# Mutations in a minibinder against TraO

The target is the conjugal transfer protein TraO from the Telluria group, possibly a single domain of it.

Target sequence: MSQRVLVMNGQRLLQSESDGKWVTNKVDKAGQLKPGIYRLDAAQPADKAKSHLGVIVHADRQSVFQQSGQSLVRHDADAFAQTPAHGAAARIEYAQGKASCEQEGQQVRRGIRR

Starting binder sequence: SPPTWRDAKRLYRNYMREVARLASPRLYKLYSRYFGQIGRDMAVFERTARDPGDIEMVIRKLAGYMEEDFEDLLADVEEEKAAQ

Structure prediction before any mutation:
Amino acid sequence: MSQRVLVMNGQRLLQSESDGKWVTNKVDKAGQLKPGIYRLDAAQPADKAKSHLGVIVHADRQSVFQQSGQSLVRHDADAFAQTPAHGAAARIEYAQGKASCEQEGQQVRRGIRR
Amino acid sequence: SPPTWRDAKRLYRNYMREVARLASPRLYKLYSRYFGQIGRDMAVFERTARDPGDIEMVIRKLAGYMEEDFEDLLADVEEEKAAQ
């Protein structure tokens, strides 16, 4: 099943493809995300030797997706002590197999903002 | 047939003409901001969307946002008239 995030009109739309149709599963505020189509199934695994700077597009139980430069990067969610919130810029770095995440502003761990 | 970017731009201009005709100065300032964001997003997606299915979906959503904002404008215009 393919997933994407569509950012438009100040909104973040989480979408999945089912039976040839795209269905919007959730709508949030876009935050710092730029307008565009973010194809989660095309994300590249994070290079753990690098520091990754960019806006968190989506996070779930398995993965954290970050737009780092021109690349959409997938981090393993279990590498984080706390799952990063989508919609804000973050710097993600790895040490000893654990991911550190530094975000601007308030961290939101569990709820859907807005 | 699927809508084109030319169709979307024409729709946008038609809405902006109606906003200018119907809105008080206060409402024009507010709704020009809302439609301005839609216009800026339209420009982004025109440059970046390539798959025909994505283009159609984006255009239809932008049109929906314009319709929603315009309906909100009509309600606000009626409210201002009722308050006079």

All structures and outcomes here are computed predictions, and none has been tested by experiment.

1. The starting binder is the first template, the best design so far against which a mutation is judged. What happens on mutating its phenylalanine 45 to histidine, in helix 2? Result: The mutation is predicted to be strongly deleterious. Phe45 rests against a nonpolar patch formed by target Leu6, Met8, Pro35 and Gly36, whereas the histidine design cannot be placed reliably on the target. A smaller, more polar ring probably covers this patch poorly.

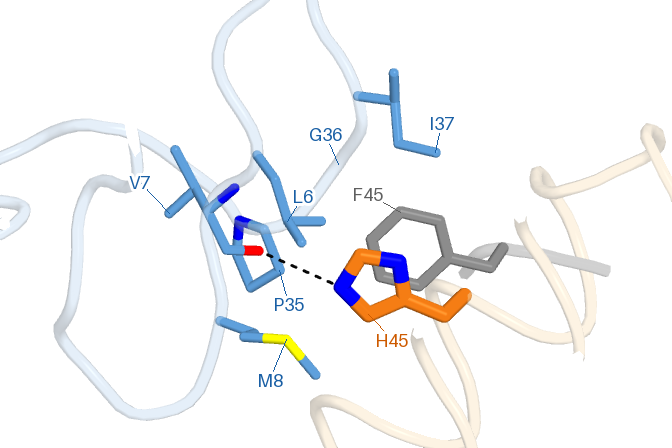
Phenylalanine 45 to histidine, with the old side chain in gray, the new one in orange, and target residues including Leu6, Met8 and Pro35 in blue. Throughout, dashed lines are the polar contacts of just the one model drawn; a bond that most other predictions lack is treated as absent in the text.

2. How does the binder respond to changing isoleucine 38 to histidine, also in helix 2? Result: A strongly deleterious effect is predicted. Ile38 only grazes target Asn9, yet with histidine the binding arrangement becomes uncertain. So faint a contact does not explain the loss; isoleucine may instead support the binder's own helical packing.

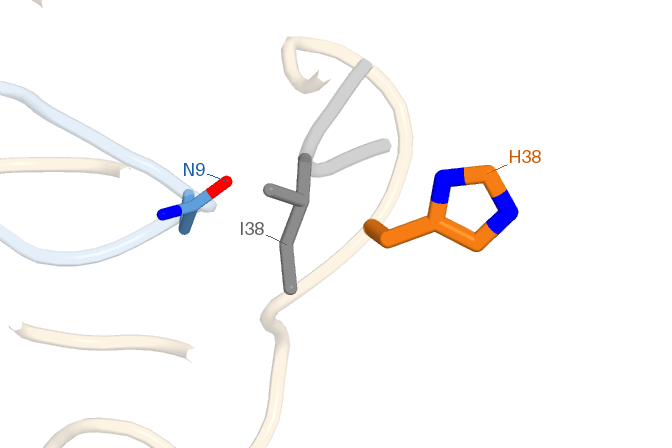
Isoleucine 38 to histidine, shown with target Asn9.

3. In binder helix 3, what follows from mutating methionine 57 to glutamate? Result: This is predicted to be beneficial, and the design becomes the template. Met57 lies against target Leu6, while Glu57 forms a salt bridge with target Arg4 and a hydrogen bond to target Gln15. A carboxylate seems to suit this polar border of the nonpolar patch better than a hydrophobic chain does.

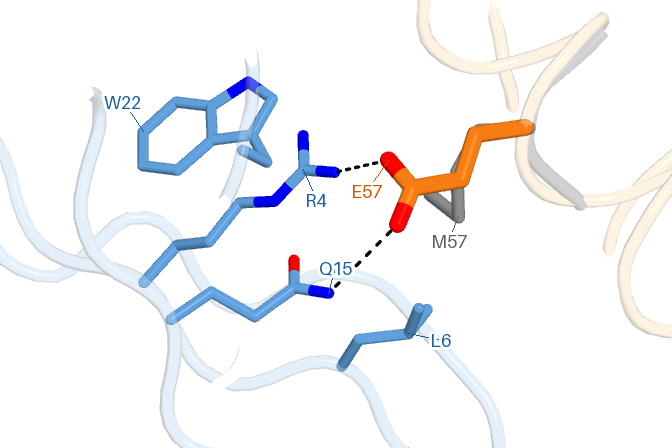
Methionine 57 to glutamate, with target Arg4, Leu6, Gln15 and Trp22.

4. What is the effect of changing binder phenylalanine 45 to glutamine? Result: The prediction is strongly deleterious. In the template, Phe45 touches target Ile37 as well as Leu6, Met8, Pro35 and Gly36. Glutamine yields no dependable complex, plausibly because a flexible polar amide cannot replace a broad hydrophobic ring.

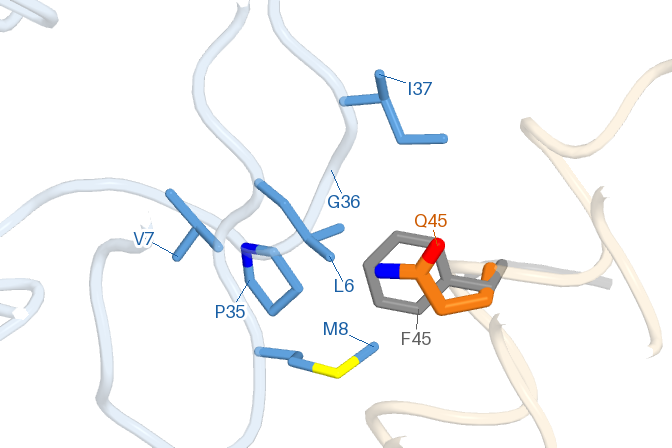
Phenylalanine 45 to glutamine, overlaid on the template's pose, with target residues including Leu6, Met8 and Ile37.

5. How does a design fare with aspartate 54 changed to glutamate, in helix 3? Result: The mutation is predicted to be deleterious. Either acid forms salt bridges with target Arg4 and Arg39 and leans on target Ile37. Elsewhere, binder Tyr65 gains packing against target Gln11, but binder Arg50 now sits near the similarly charged target Arg39. That repulsion, or the cost of fitting a longer side chain, may account for the decline.

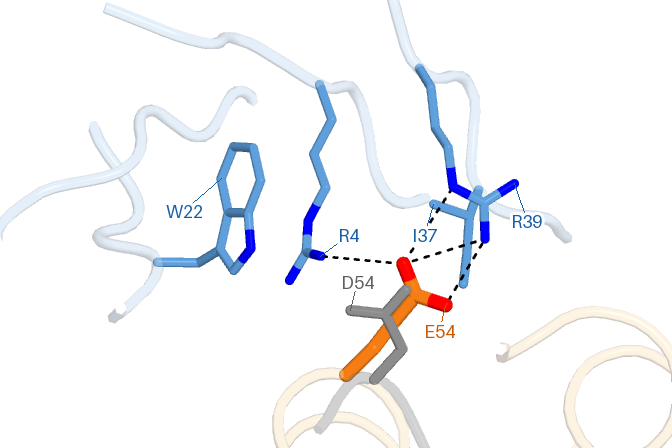
Aspartate 54 to glutamate, with target Arg4, Trp22, Ile37 and Arg39.

6. What does mutating binder phenylalanine 45 to tyrosine do? Result: It is predicted to be strongly deleterious. Tyr45 keeps the ring's packing partners and adds hydrogen bonds to the backbone of target Val7 and Gly36, while binder Leu62 loses contact with target Met8. These contacts hardly explain so large a drop. Perhaps burying the hydroxyl, and making room for it, costs more than its hydrogen bonds return.

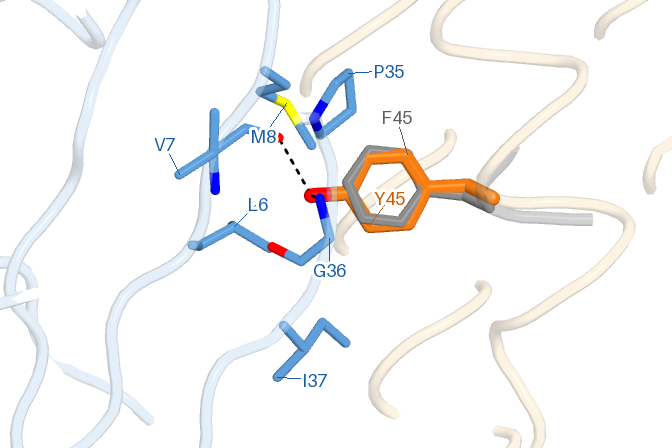
Phenylalanine 45 to tyrosine, with target residues including Val7, Met8 and Gly36.

7. In binder helix 2, what comes of changing aspartate 41 to leucine? Result: The predicted effect is strongly deleterious. Asp41 hydrogen-bonds to the backbone of target Asn9 and lies against target Pro35, but the leucine design has no well-defined placement. Leucine's side chain cannot accept a hydrogen bond, so it may leave a backbone group covered and without a partner.

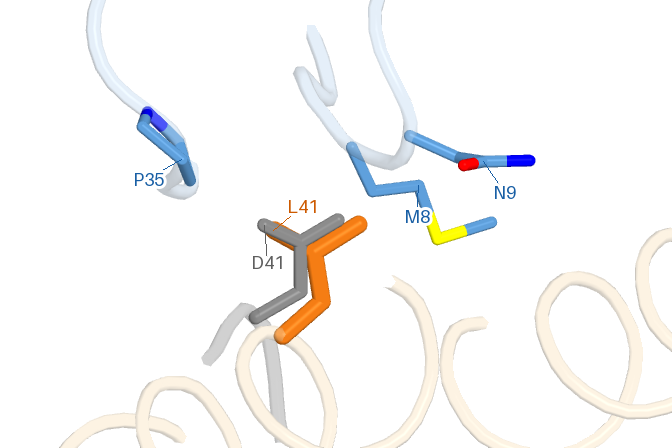
Aspartate 41 to leucine, with target Met8, Asn9 and Pro35.

8. What happens on mutating binder glutamate 57 to lysine? Result: This charge reversal is predicted to be strongly deleterious. Glu57 pairs with target Arg4 and hydrogen-bonds to target Gln15; with lysine, no trustworthy complex emerges. Repulsion from Arg4 is a likely cause, consistent with the order at this position: negative glutamate first, uncharged methionine next and positive lysine last.

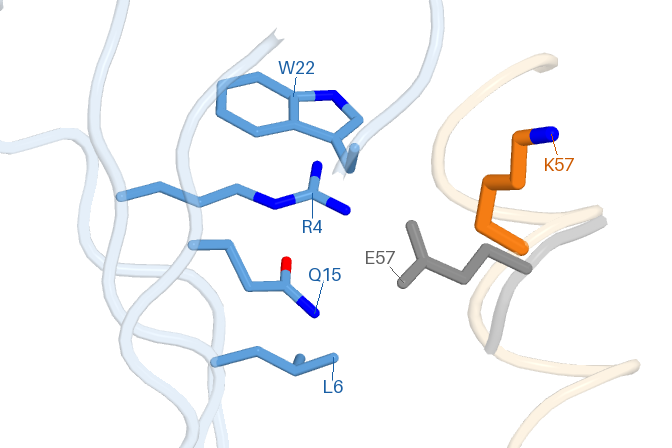
Glutamate 57 to lysine, with target Arg4, Leu6, Gln15 and Trp22.

9. How does the binder respond to changing phenylalanine 45 to tryptophan? Result: A strongly deleterious outcome is predicted. Phenylalanine's fit against target Leu6, Met8 and Pro35 through Ile37 gives way to an uncertain arrangement. The indole is probably too bulky. Taken with histidine, glutamine and tyrosine, this suggests a site that selects for both size and nonpolar character.

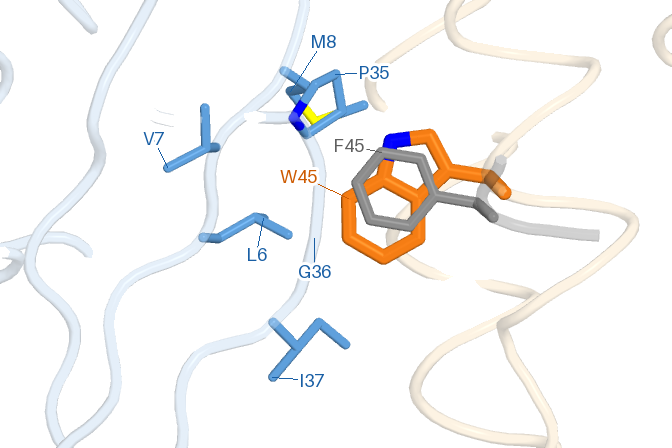
Phenylalanine 45 to tryptophan, with target residues including Leu6, Met8 and Pro35.

10. What is the effect of mutating aspartate 69 to alanine, in binder helix 3? Result: It is predicted to be neutral, and the template keeps Asp69. Alanine gives up a salt bridge with target Arg114 and finds no lasting partner, while binder Tyr34 gains a hydrogen bond to target Asn9. The new bond may compensate, or a bridge to the target's probably mobile terminus may be worth little.

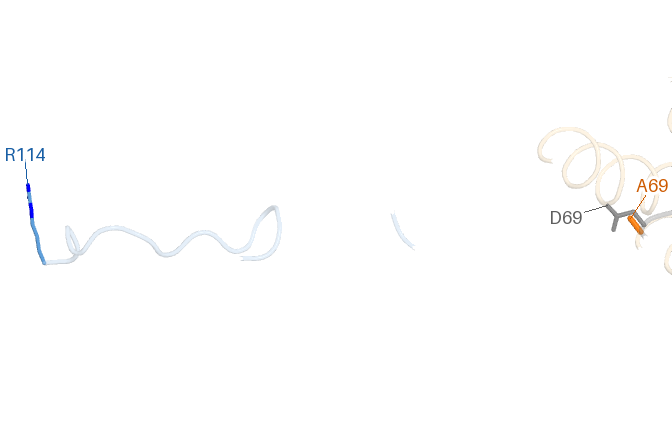
Aspartate 69 to alanine, shown with target Arg114.

11. How does a design fare with lysine 61 changed to tyrosine, in helix 3? Result: The prediction is deleterious. Both side chains lie across target Leu6, Met8 and Leu13. Tyr61 also hydrogen-bonds to target Gln15, but binder Glu57 loses its own bond to that residue, and binder Leu62 loses contact with target Met8. The ring appears to gain its interaction at its neighbors' expense.

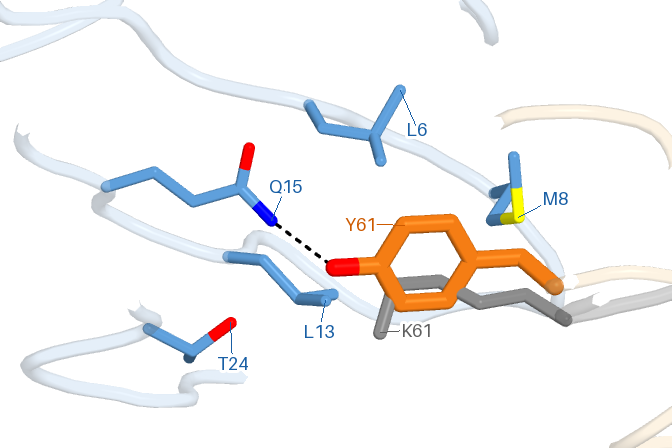
Lysine 61 to tyrosine, with target residues including Leu6, Met8, Leu13 and Gln15.

12. What follows from mutating binder aspartate 54 to tyrosine? Result: The mutation is predicted to be strongly deleterious. Asp54 engages target Arg4, Arg39 and Ile37, whereas the tyrosine design cannot be positioned with any certainty. Lost charge and added bulk probably both matter, since glutamate, which keeps the charge and adds only a little length, does less harm.

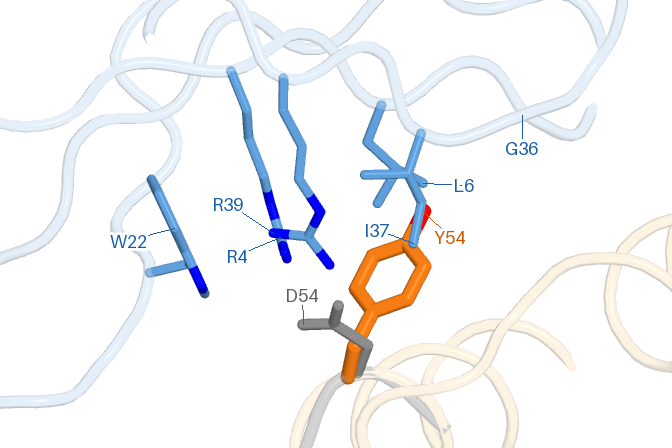
Aspartate 54 to tyrosine, overlaid on the template's pose, with target residues including Arg4, Ile37 and Arg39.

13. What does changing binder lysine 61 to isoleucine do? Result: A deleterious effect is predicted. Ile61 still touches target Met8 but no longer reaches Leu6 or Leu13. Binder Glu57 also loses its links to target Arg4 and Gln15, although binder Tyr65 gains packing against target Gln11. Lysine's long, flexible hydrocarbon stem seems to fit this surface better than either a short branched chain or a rigid ring.

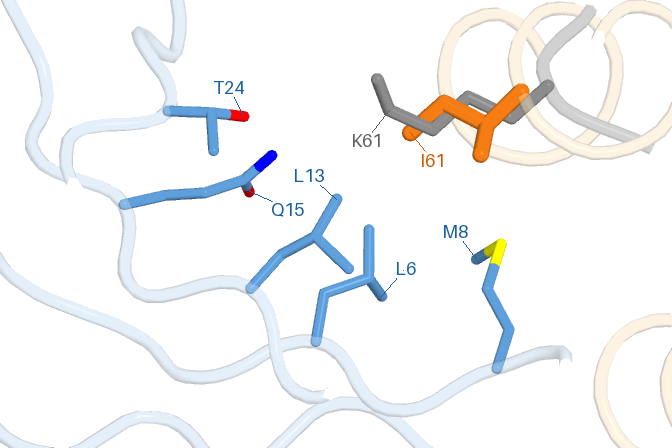
Lysine 61 to isoleucine, with target residues including Leu6, Met8 and Leu13.

14. In binder helix 3, what comes of mutating valine 58 to isoleucine? Result: The predicted effect is beneficial, so Ile58 joins Glu57 in the template. Val58 contacts target Met8, whereas Ile58 in this design reaches target Leu6 and Ile37. The extra carbon probably fills space over the target's hydrophobic strands while preserving valine's branched shape.

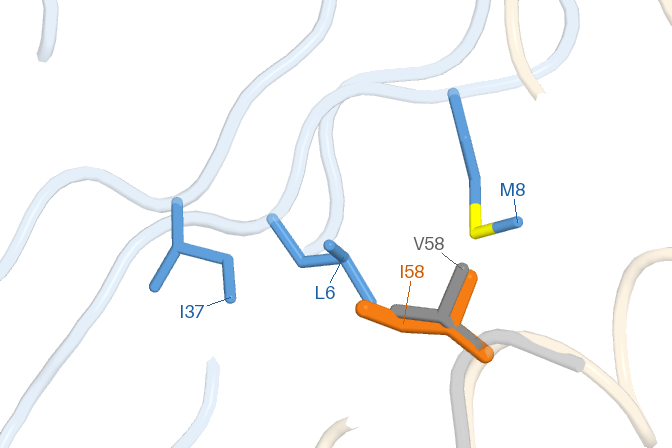
Valine 58 to isoleucine, with target Leu6, Met8 and Ile37.

15. What happens on changing binder aspartate 41 to glycine? Result: This is predicted to be deleterious. The hydrogen bond to the backbone of target Asn9 and the contact with target Pro35 both vanish, and glycine makes no persistent contact in their place. It may also loosen the helix. The glycine and leucine designs together point to a need for a short hydrogen-bond acceptor here.

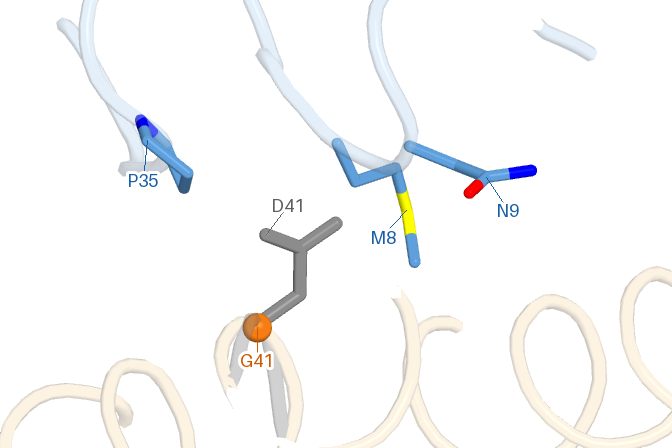
Aspartate 41 to glycine, with target Met8, Asn9 and Pro35.

16. How does the binder respond to mutating leucine 62 to phenylalanine, in helix 3? Result: The mutation is predicted to be beneficial and is carried into the template. Both residues sit against target Met8, and binder Asp69 gains a salt bridge with target Arg113. Aromatic rings often pair well with methionine, so a better fit on Met8 is plausible, though the new bridge may also contribute.

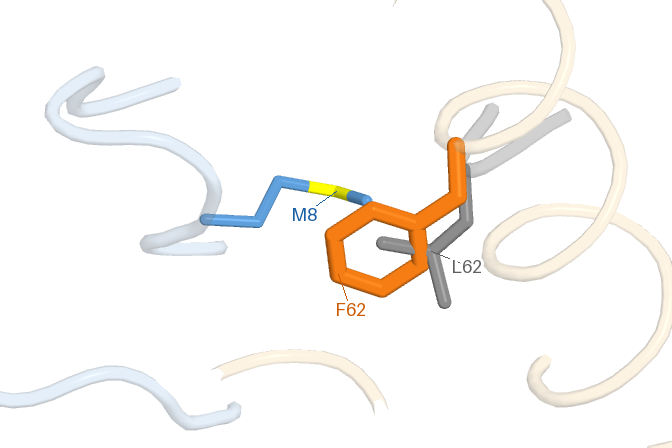
Leucine 62 to phenylalanine, shown with target Met8.

17. What is the effect of changing binder isoleucine 38 to serine? Result: The prediction is strongly deleterious. Ser38 forms a hydrogen bond to target Asn9, which isoleucine merely brushes, so the contacts do not explain the outcome. Since histidine also fares badly, this position may need a hydrophobic side chain to hold the binder in shape.

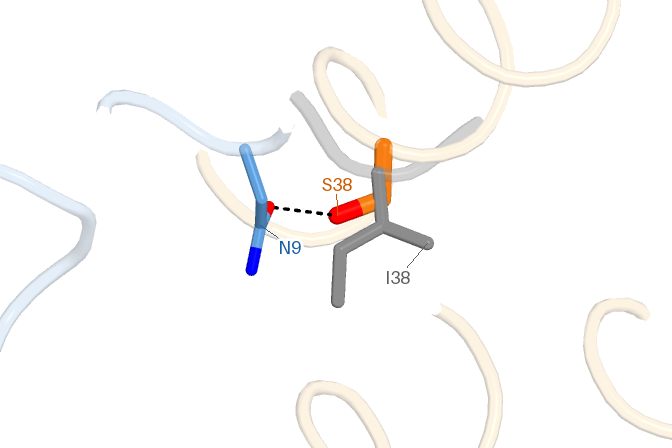
Isoleucine 38 to serine, shown with target Asn9.

18. What follows from mutating tyrosine 65 to valine, in binder helix 3? Result: It is predicted to be deleterious. Tyr65 covers target Met8, Asn9 and Gln11 and hydrogen-bonds to Gln11. Valine retains only a glancing contact with Asn9, and the bridge from binder Asp69 to target Arg113 is lost. Valine lacks the hydroxyl and is probably too short to span this surface.

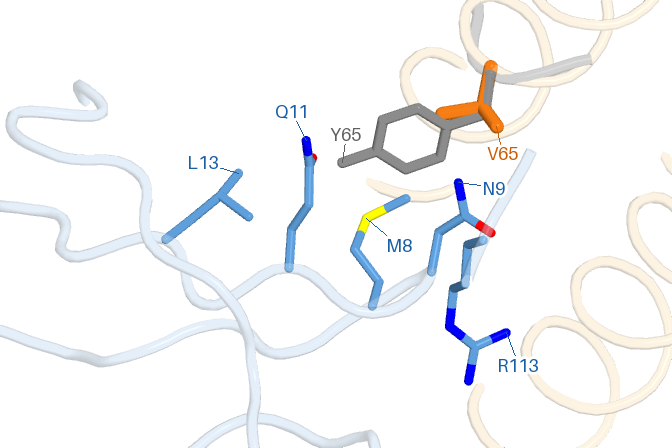
Tyrosine 65 to valine, with target residues including Met8, Asn9, Gln11 and Arg113.

19. How does a design fare with glutamine 37 changed to serine, in helix 2? Result: A deleterious outcome is predicted. Gln37 rests against target Asn9, while serine has no consistent contact with the target, and binder Asp69 again loses its bridge to target Arg113. Both side chains are polar, so the difference probably lies in reach.

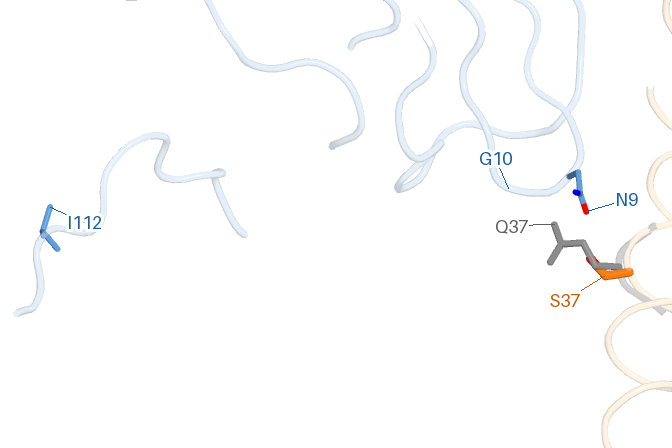
Glutamine 37 to serine, with target Asn9, Gly10 and Ile112.

The best design overall is design 16, which combines methionine 57 to glutamate, valine 58 to isoleucine and leucine 62 to phenylalanine. Together these mutations are predicted to be strongly beneficial relative to the start, and the interface is modelled with confidence.

Final binder sequence: SPPTWRDAKRLYRNYMREVARLASPRLYKLYSRYFGQIGRDMAVFERTARDPGDIEEIIRKFAGYMEEDFEDLLADVEEEKAAQ

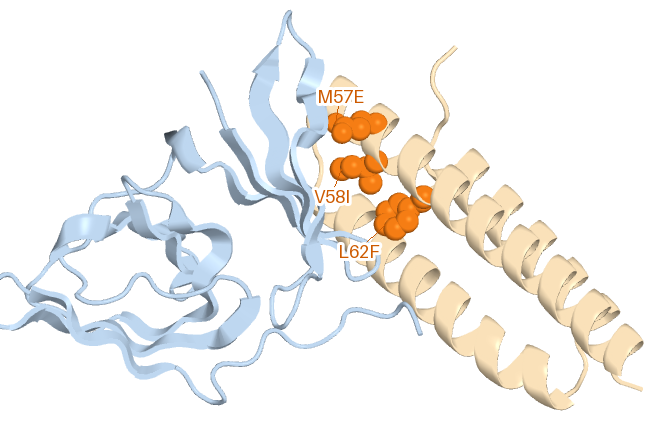
The whole final complex, with the target in pale blue, the binder in pale orange, and side chains that differ from the start as orange spheres.

The predictions favor a binder that closely covers the target's nonpolar patch of Leu6, Met8, Pro35 and Ile37. On the binder, this calls for phenylalanine at 45, isoleucine at 58 and phenylalanine at 62, with the long stem of Lys61 extending to target Leu13. Binder Ile38 is also favored, possibly for the sake of the fold.

Around that patch, the predictions favor polar side chains of suitable length. Binder Asp41 bonds to the backbone of target Asn9, binder Gln37 reaches the same residue, and binder Tyr65 bonds to target Gln11. Acids complement the target's arginines, with binder Asp54 facing Arg4 and Arg39, and binder Glu57 facing Arg4. Binder Glu68, Asp69 and Asp72 meet the target's tail at Arg113 and Arg114, although Asp69 appears dispensable in the template where it is tested.

The predictions disfavor a positive charge at binder position 57, larger residues at 54, polar residues at 38, loss of the acceptor at 41, shorter side chains at 37 and 65, branching or a ring at 61, and every replacement tried for Phe45. An added hydrogen bond is not enough in itself: Tyr45, Tyr61 and Ser38 each bond to the target, yet all are predicted to be deleterious.